The target is COZ71_02650, a bacterial protein of the UPF0235 family. The site, approached here by a nanobody, spans several strands, part of a helix and nearby loops, including the C-terminal tail.

Target sequence: MKTLYLNIKLQPSASKNEIVGQEGQFIRVRVQSPPVDGKANKALINLLAKELGVKKAQVSIISGQTSRMKRVQVQVEDGA

Starting nanobody: ELQLVESGGGLVQAGGSLTVSCAASGRIFNIRLIGWSRQAPGKERELVAGILGSNVILYADTVKGRFTISRDNAKNTLYLQMNSLKPEDTAMYYCAAIQRESGGRSIYYWGQGTQVTVSG

The predicted pose of the binder on its target:
């Protein structure tokens, strides 16, 4: 397993789910889900898992659970 | 299989510049992320620059404004231009990619690395 870390600035309640691009020290990500009951966090995890082709369980928010600025860990199988 | 081979590392004075290259060969398809990670002694490997999907460019905070990632798809080559180098940039630099296999799982591939040493 290899670990990828991403610093995310999450914009909930957007018109679509998309990875926008680099904004300062963060990757700006937009999700349609509202910022309630963890819905936006789940949408972020789903979007990153889909984009990287990994399972949702391989994607974890390791800091910033209640903040729009998040650190995300992604575990990926290695080819060794 | 996807193969990644880095080159261009070396010794450089603080404030200097260096470009490292990564030649990709083999089964080059369905790349979800390709980029550069680095590992200094006693530290975890960190992504310093990457291209997510076809066009989303990522930089670590520690290198933003100093490093530029680029690629030449015709040559299957990825580049990292490193400017204003600091002793803290000393590390083994690895070309790395996440490729999704036809079976639906993604695999992280790494090269053997190229050493960058910044003195001064």

All structures and effects on binding described here are computed, not measured. Each candidate makes replacements in the working design, the best nanobody so far.

## Candidate 1

The nanobody receives phenylalanine in place of Arg32 and isoleucine in place of Val56. Arg32 hydrogen-bonds to the backbone of target Lys50 and Glu51 and touches target Leu52, while Val56 meets target Ile19.

The pair is predicted to impair binding greatly and is dropped. No reliable pose emerges, so the cause is unclear, although phenylalanine cannot supply arginine's hydrogen bonds.

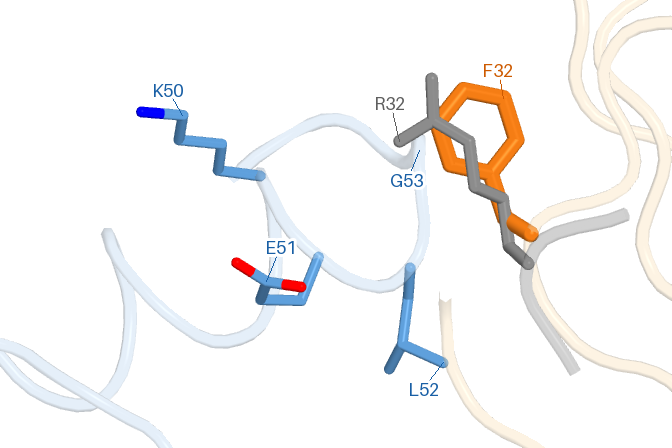
Phenylalanine (orange) in place of Arg32 (gray), beside target Lys50 to Gly53 (blue). Only one of the repeated predictions is pictured each time, with dashes for its possible hydrogen bonds; only those that persist from model to model count as bonds in the text.

## Candidate 2

CDR3 takes lysine in place of Tyr108 and tryptophan in place of Tyr109. Tyr108 rests against target Lys2 and Val76 and pairs backbones with target Glu77 and Gly79. Tyr109 also touches that glycine.

Predicted binding is severely impaired, and both tyrosines stay. The nanobody cannot be placed confidently; a positive charge near target Lys2 may be unwelcome.

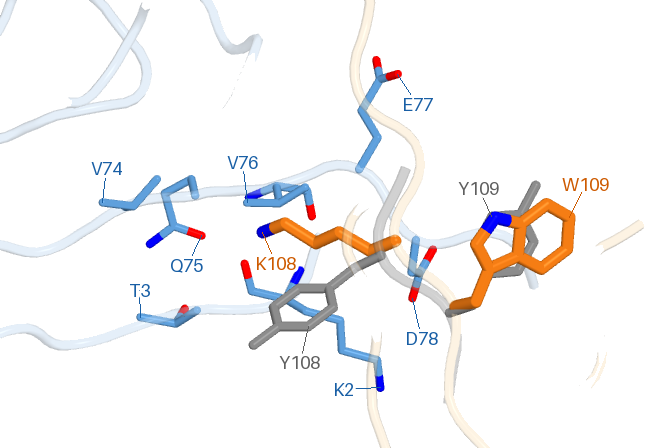
Lysine in place of Tyr108 and tryptophan in place of Tyr109, overlaid on the earlier pose near target Lys2 and Val76.

## Candidate 3

Next come phenylalanine in place of nanobody Leu52, which contacts target Ile19 and Leu52, and glutamine in place of Arg100, which contacts target Gly53.

These replacements are predicted to improve binding and enter the working design. Phe52 reaches target Leu6, Glu51 and Leu52, while Gln100 only grazes target Gly53. Nanobody Leu33 gains contact with target Leu52, and nanobody Ser54 hydrogen-bonds to target Glu51. The ring may fill this largely hydrophobic patch better, though either replacement could be responsible.

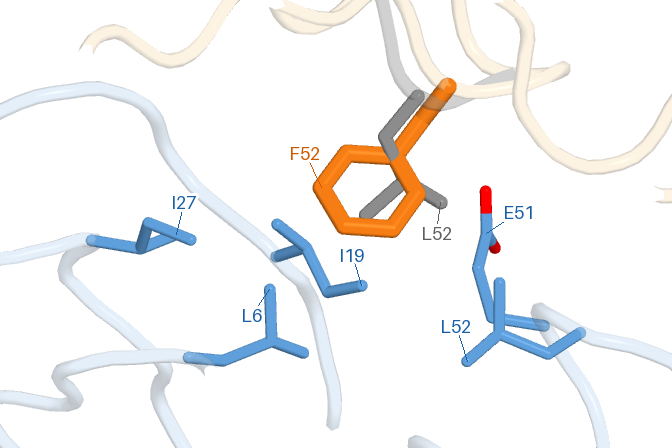
Phenylalanine in place of nanobody Leu52, among target Leu6, Ile19 and Leu52.

## Candidate 4

CDR2 gets isoleucine in place of Ser54, the hydrogen-bond partner of target Glu51, and glutamine in place of Leu58, which lies against target Ile27.

This candidate is predicted to impair binding sharply and is discarded. Ile54 finds no lasting contact, Gln58 meets target Leu6 and Ile27, and nanobody Tyr59 loses its backbone bond to target Gln22. Lost hydrogen bonds and a polar amide on a greasy surface may both contribute.

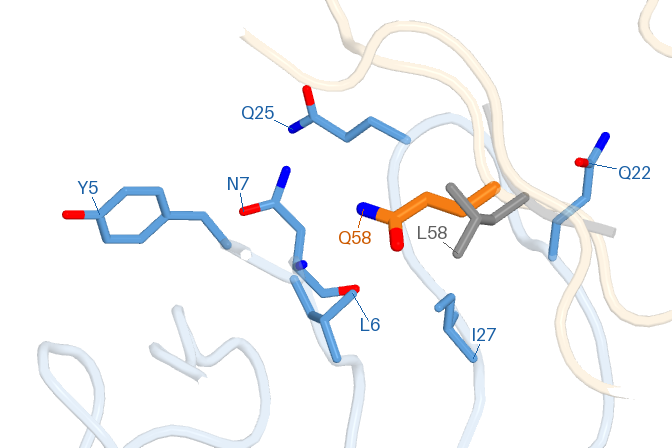
Glutamine in place of Leu58, near target Leu6, Gln22 and Ile27.

## Candidate 5

This nanobody has phenylalanine in place of Leu58, beside target Ile27, and lysine in place of Ile107, beside target Asp78 and Gly79.

Binding is predicted to improve, and both are carried forward. Phe58 covers target Leu6 and Ile27, and Lys107 keeps isoleucine's contacts. Plausibly the ring suits the hydrophobic strands and the positive charge suits the acidic tail. The gain comes despite Phe52 leaving target Leu6 and Ser54 losing its hydrogen bond.

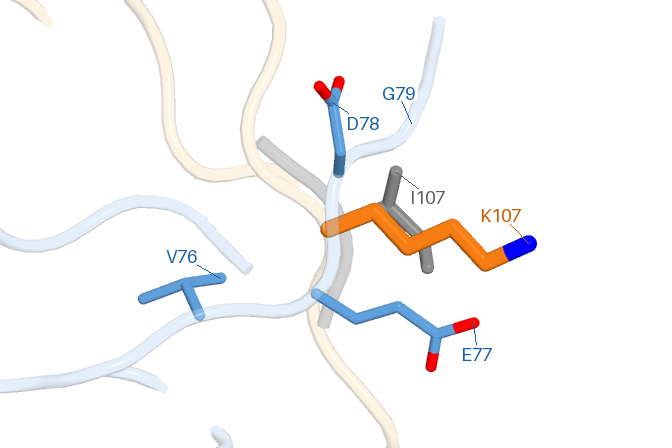
Lysine in place of Ile107, near target Glu77, Asp78 and Gly79.

## Candidate 6

CDR2 now carries serine in place of Gly53 and threonine in place of Ile57. The original residues only brush target Glu51 and Gln22, respectively.

Predicted binding is essentially unchanged, so the working design stands. Ser53 hydrogen-bonds to target Glu51, which also gains a salt bridge from nanobody Arg32, while Thr57 remains peripheral. The new polar bonds may merely repay the cost of displacing water.

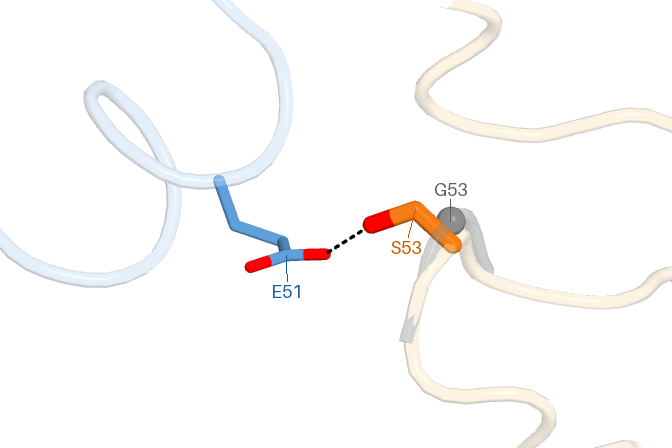
Serine in place of nanobody Gly53, beside target Glu51.

## Candidate 7

CDR1 takes phenylalanine in place of Arg32 and tryptophan in place of Leu33. Arg32 touches target Glu51 and Leu52, bonding to the former's backbone, and Leu33 touches target Leu4 and Leu52.

Together they are predicted to impair binding greatly, and neither is kept. The rings retain those neighbours, but the hydrogen bond disappears. Two adjacent bulky groups may crowd the helix.

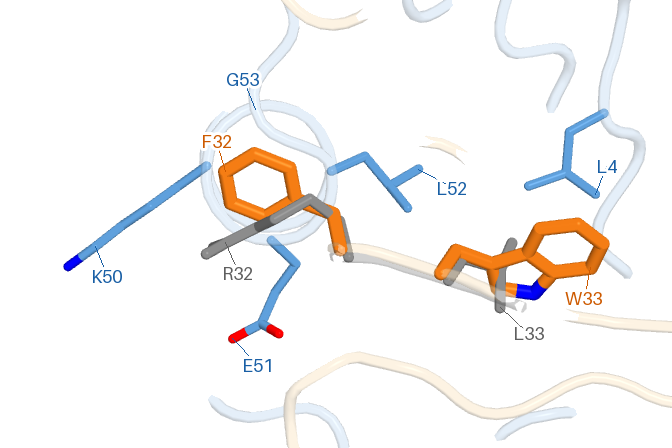
Phenylalanine in place of Arg32 and tryptophan in place of Leu33, near target Leu4, Glu51 and Leu52.

## Candidate 8

The replacements are alanine in place of Gly53 and asparagine in place of Ser54, two CDR2 residues that now scarcely reach target Glu51.

The pair is predicted to improve binding and joins the working design. Asn54 hydrogen-bonds to the backbone of target Ile19, and nanobody Arg32 forms a salt bridge with target Glu51. These bonds may help, as might stiffening of the loop by Ala53, which has no stable contact itself.

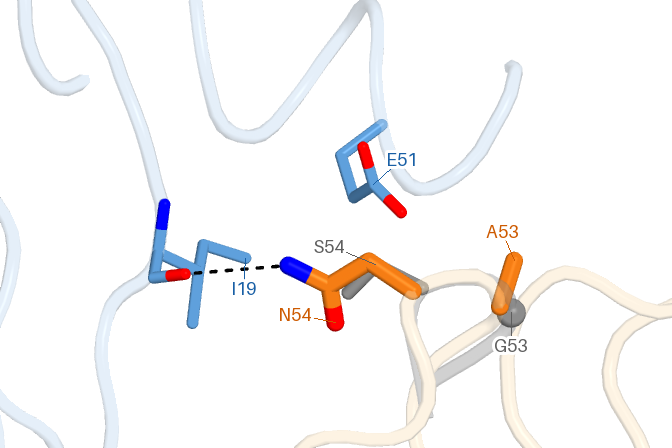
Alanine in place of nanobody Gly53 and asparagine in place of Ser54, near target Ile19 and Glu51.

## Candidate 9

Here the nanobody has tyrosine in place of Arg32, the partner of target Glu51, and glycine in place of Ser106, which hydrogen-bonds to the backbone of target Leu52 and Gly53.

Binding is predicted to stay about level, and neither is adopted. Tyr32 lies along target Glu51, Leu52 and Gly53, while Gly106 keeps only the backbone pairing with target Gly53. Broader packing may offset the lost polar bonds.

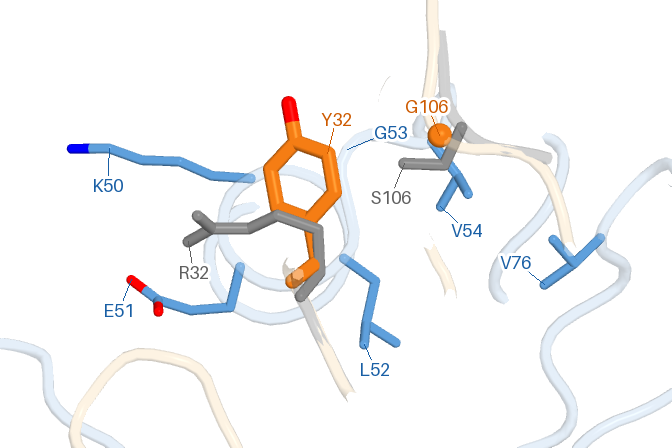
Tyrosine in place of Arg32 and glycine in place of Ser106, along target Lys50 to Val54.

## Candidate 10

CDR2 receives tryptophan in place of Phe58, which covers target Leu6 and Ile27, and phenylalanine in place of Tyr59, whose backbone bonds to target Gln22.

The combination is predicted to impair binding and is set aside. Phe59 preserves the bond, but Trp58 trades target Leu6 for Gln22, suggesting that the larger ring fits the hydrophobic patch less well.

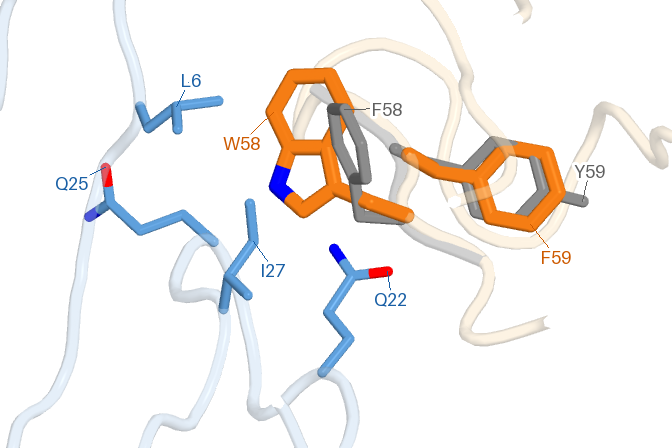
Tryptophan in place of Phe58 and phenylalanine in place of Tyr59, near target Leu6, Gln22 and Ile27.

## Candidate 11

Tyrosine in place of Arg32 returns, now with asparagine in place of Tyr59. The old residues bond to target Glu51 and Gln22, respectively.

Predicted binding is impaired, leaving the working design as it is. Tyr32 again gives up arginine's bonds, Asn59 keeps its backbone bond, and nanobody Lys64 loses contact with target Gln22. Since Tyr32 seems tolerated in candidate 9, losing the ring at position 59 is the likelier cause.

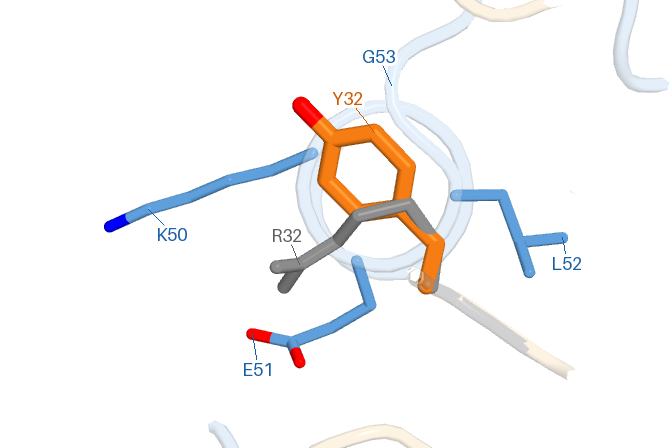
Tyrosine in place of Arg32, beside target Lys50 to Gly53.

## Candidate 12

CDR3 gets threonine in place of Ser106, bonded to target Leu52 and Gly53, and histidine in place of Tyr108, seated against target Lys2 and Val76.

This is predicted to impair binding severely and is rejected. His108 keeps tyrosine's contacts, whereas Thr106 meets target Val54 and loses backbone pairing with target Gly53. Threonine's branch may displace the loop, a cost that a new salt bridge from nanobody Arg105 to target Glu77 apparently cannot cover.

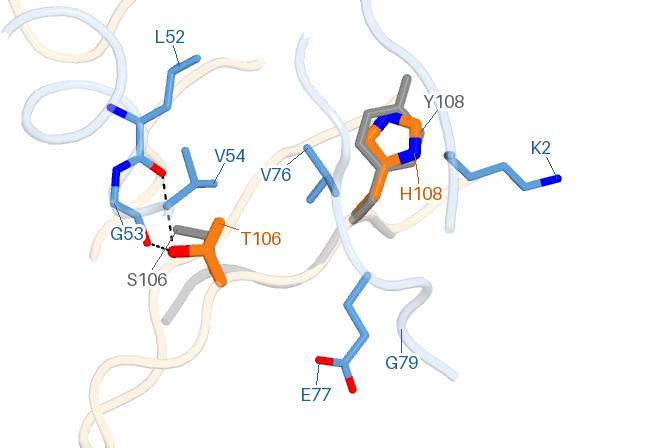
Threonine in place of Ser106 and histidine in place of Tyr108, near target Lys2, Gly53 and Val76.

## Candidate 13

The same loop takes asparagine in place of Ser106, which bonds to target Leu52 and Gly53, and glycine in place of Tyr109, which touches target Gly79.

Binding is predicted to be greatly impaired, so neither stays. Asn106 touches target Val54 without serine's hydrogen bonds, and Gly109 makes no persistent contact. CDR3 probably loosens at both points.

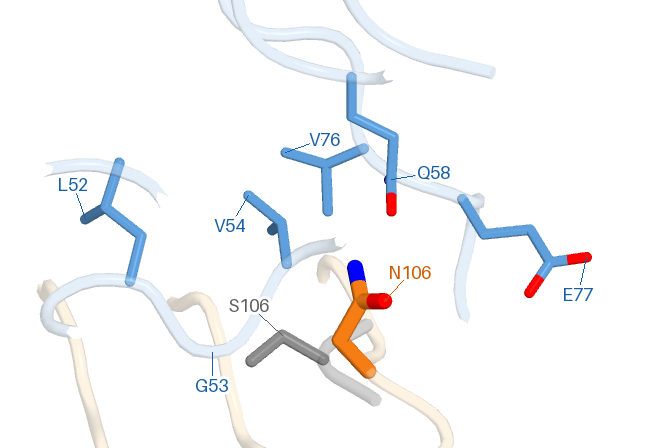
Asparagine in place of Ser106, near target Leu52, Gly53 and Val54.

## Candidate 14

Two nanobody side chains shrink, with serine in place of Val56 and valine in place of Ile98. Val56 spans target Ile19, Val20 and Gly21, and Ile98 meets target Val76.

The replacements are predicted to impair binding and are dropped. Both new residues merely skim the target. Lost hydrophobic packing likely outweighs a new backbone bond between nanobody Ile57 and target Gln22.

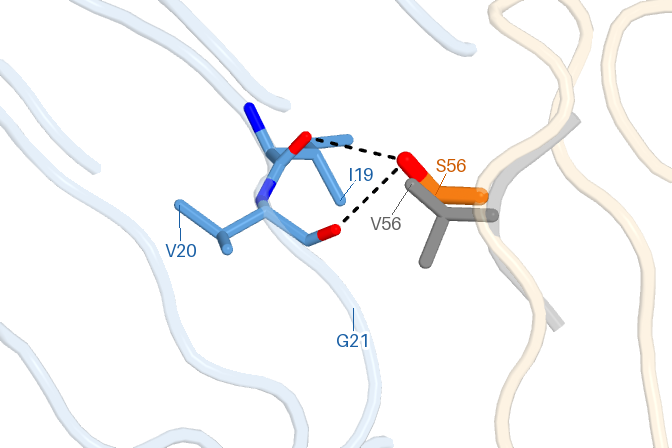
Serine in place of Val56, beside target Ile19, Val20 and Gly21.

## Candidate 15

This candidate has lysine in place of Arg32, bonded to target Glu51, and tryptophan in place of Phe52, now nestled among target Ile19, Ile27 and Leu52.

It is predicted to impair binding and goes no further. Lys32 keeps the charge but loses both the salt bridge and the hydrogen bond, while Trp52 exchanges target Ile27 for Leu6. Side-chain shape may matter at both positions.

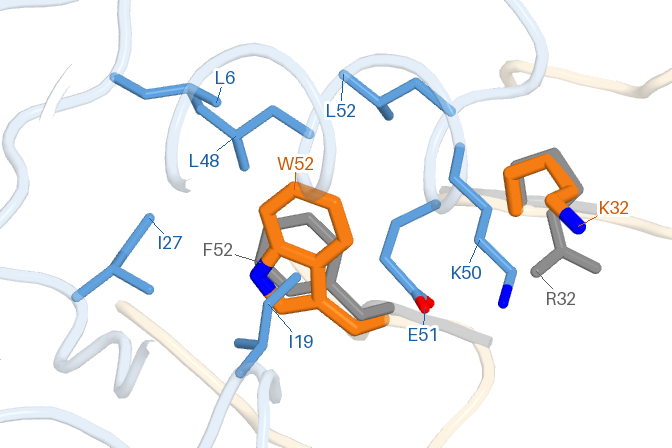
Lysine in place of Arg32 and tryptophan in place of Phe52, near target Leu6, Ile27 and Glu51.

## Candidate 16

CDR3 receives leucine in place of Arg105, which leans on target Lys55, and lysine in place of Ser106, the partner of target Leu52 and Gly53.

The pair is predicted to impair binding sharply and is not retained. No dependable pose is found, but lysine may be too long for serine's space.

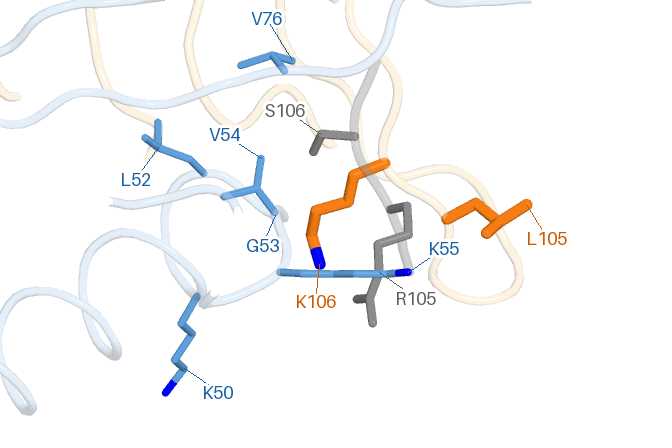
Leucine in place of Arg105 and lysine in place of Ser106, near target Leu52 to Lys55.

## What this target wants

The best design is candidate 8, predicted to bind far better than the starting nanobody. It carries Phe52, Ala53, Asn54, Phe58, Gln100 and Lys107.

Final sequence: ELQLVESGGGLVQAGGSLTVSCAASGRIFNIRLIGWSRQAPGKERELVAGIFANNVIFYADTVKGRFTISRDNAKNTLYLQMNSLKPEDTAMYYCAAIQQESGGRSKYYWGQGTQVTVSG

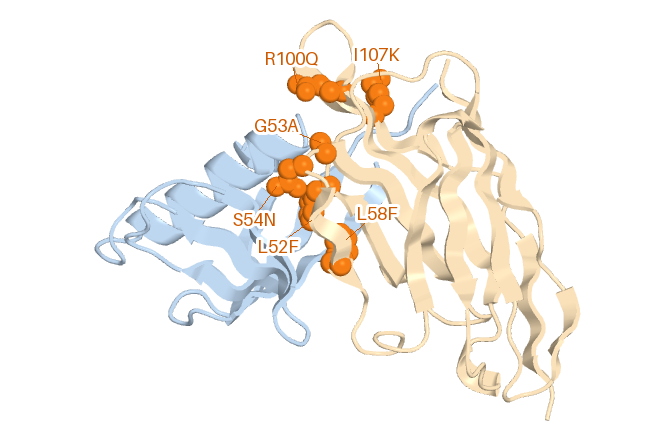
The final complex, with the target pale blue, the nanobody pale orange and the replaced side chains as orange spheres.

Because replacements come in pairs, individual preferences remain inferences. In CDR2, the predictions favor phenylalanines at 52 and 58 and valine at 56 over the hydrophobic surface of target Leu6, Ile19, Ile27 and Leu52. They also favor Ala53 with Asn54, which bonds to the target backbone, and Arg32 in CDR1 facing target Glu51.

In CDR3, they favor a small residue at 106 that pairs backbones with target Gly53, Ile98 and Tyr108 against target Val76, and Lys107, which forms a salt bridge with target Glu77 in the final model. They argue against nanobody tryptophans at 33, 52 and 58, polar side chains at 56 and 58, replacing the tyrosines at 59, 108 and 109, and anything larger than serine at 106.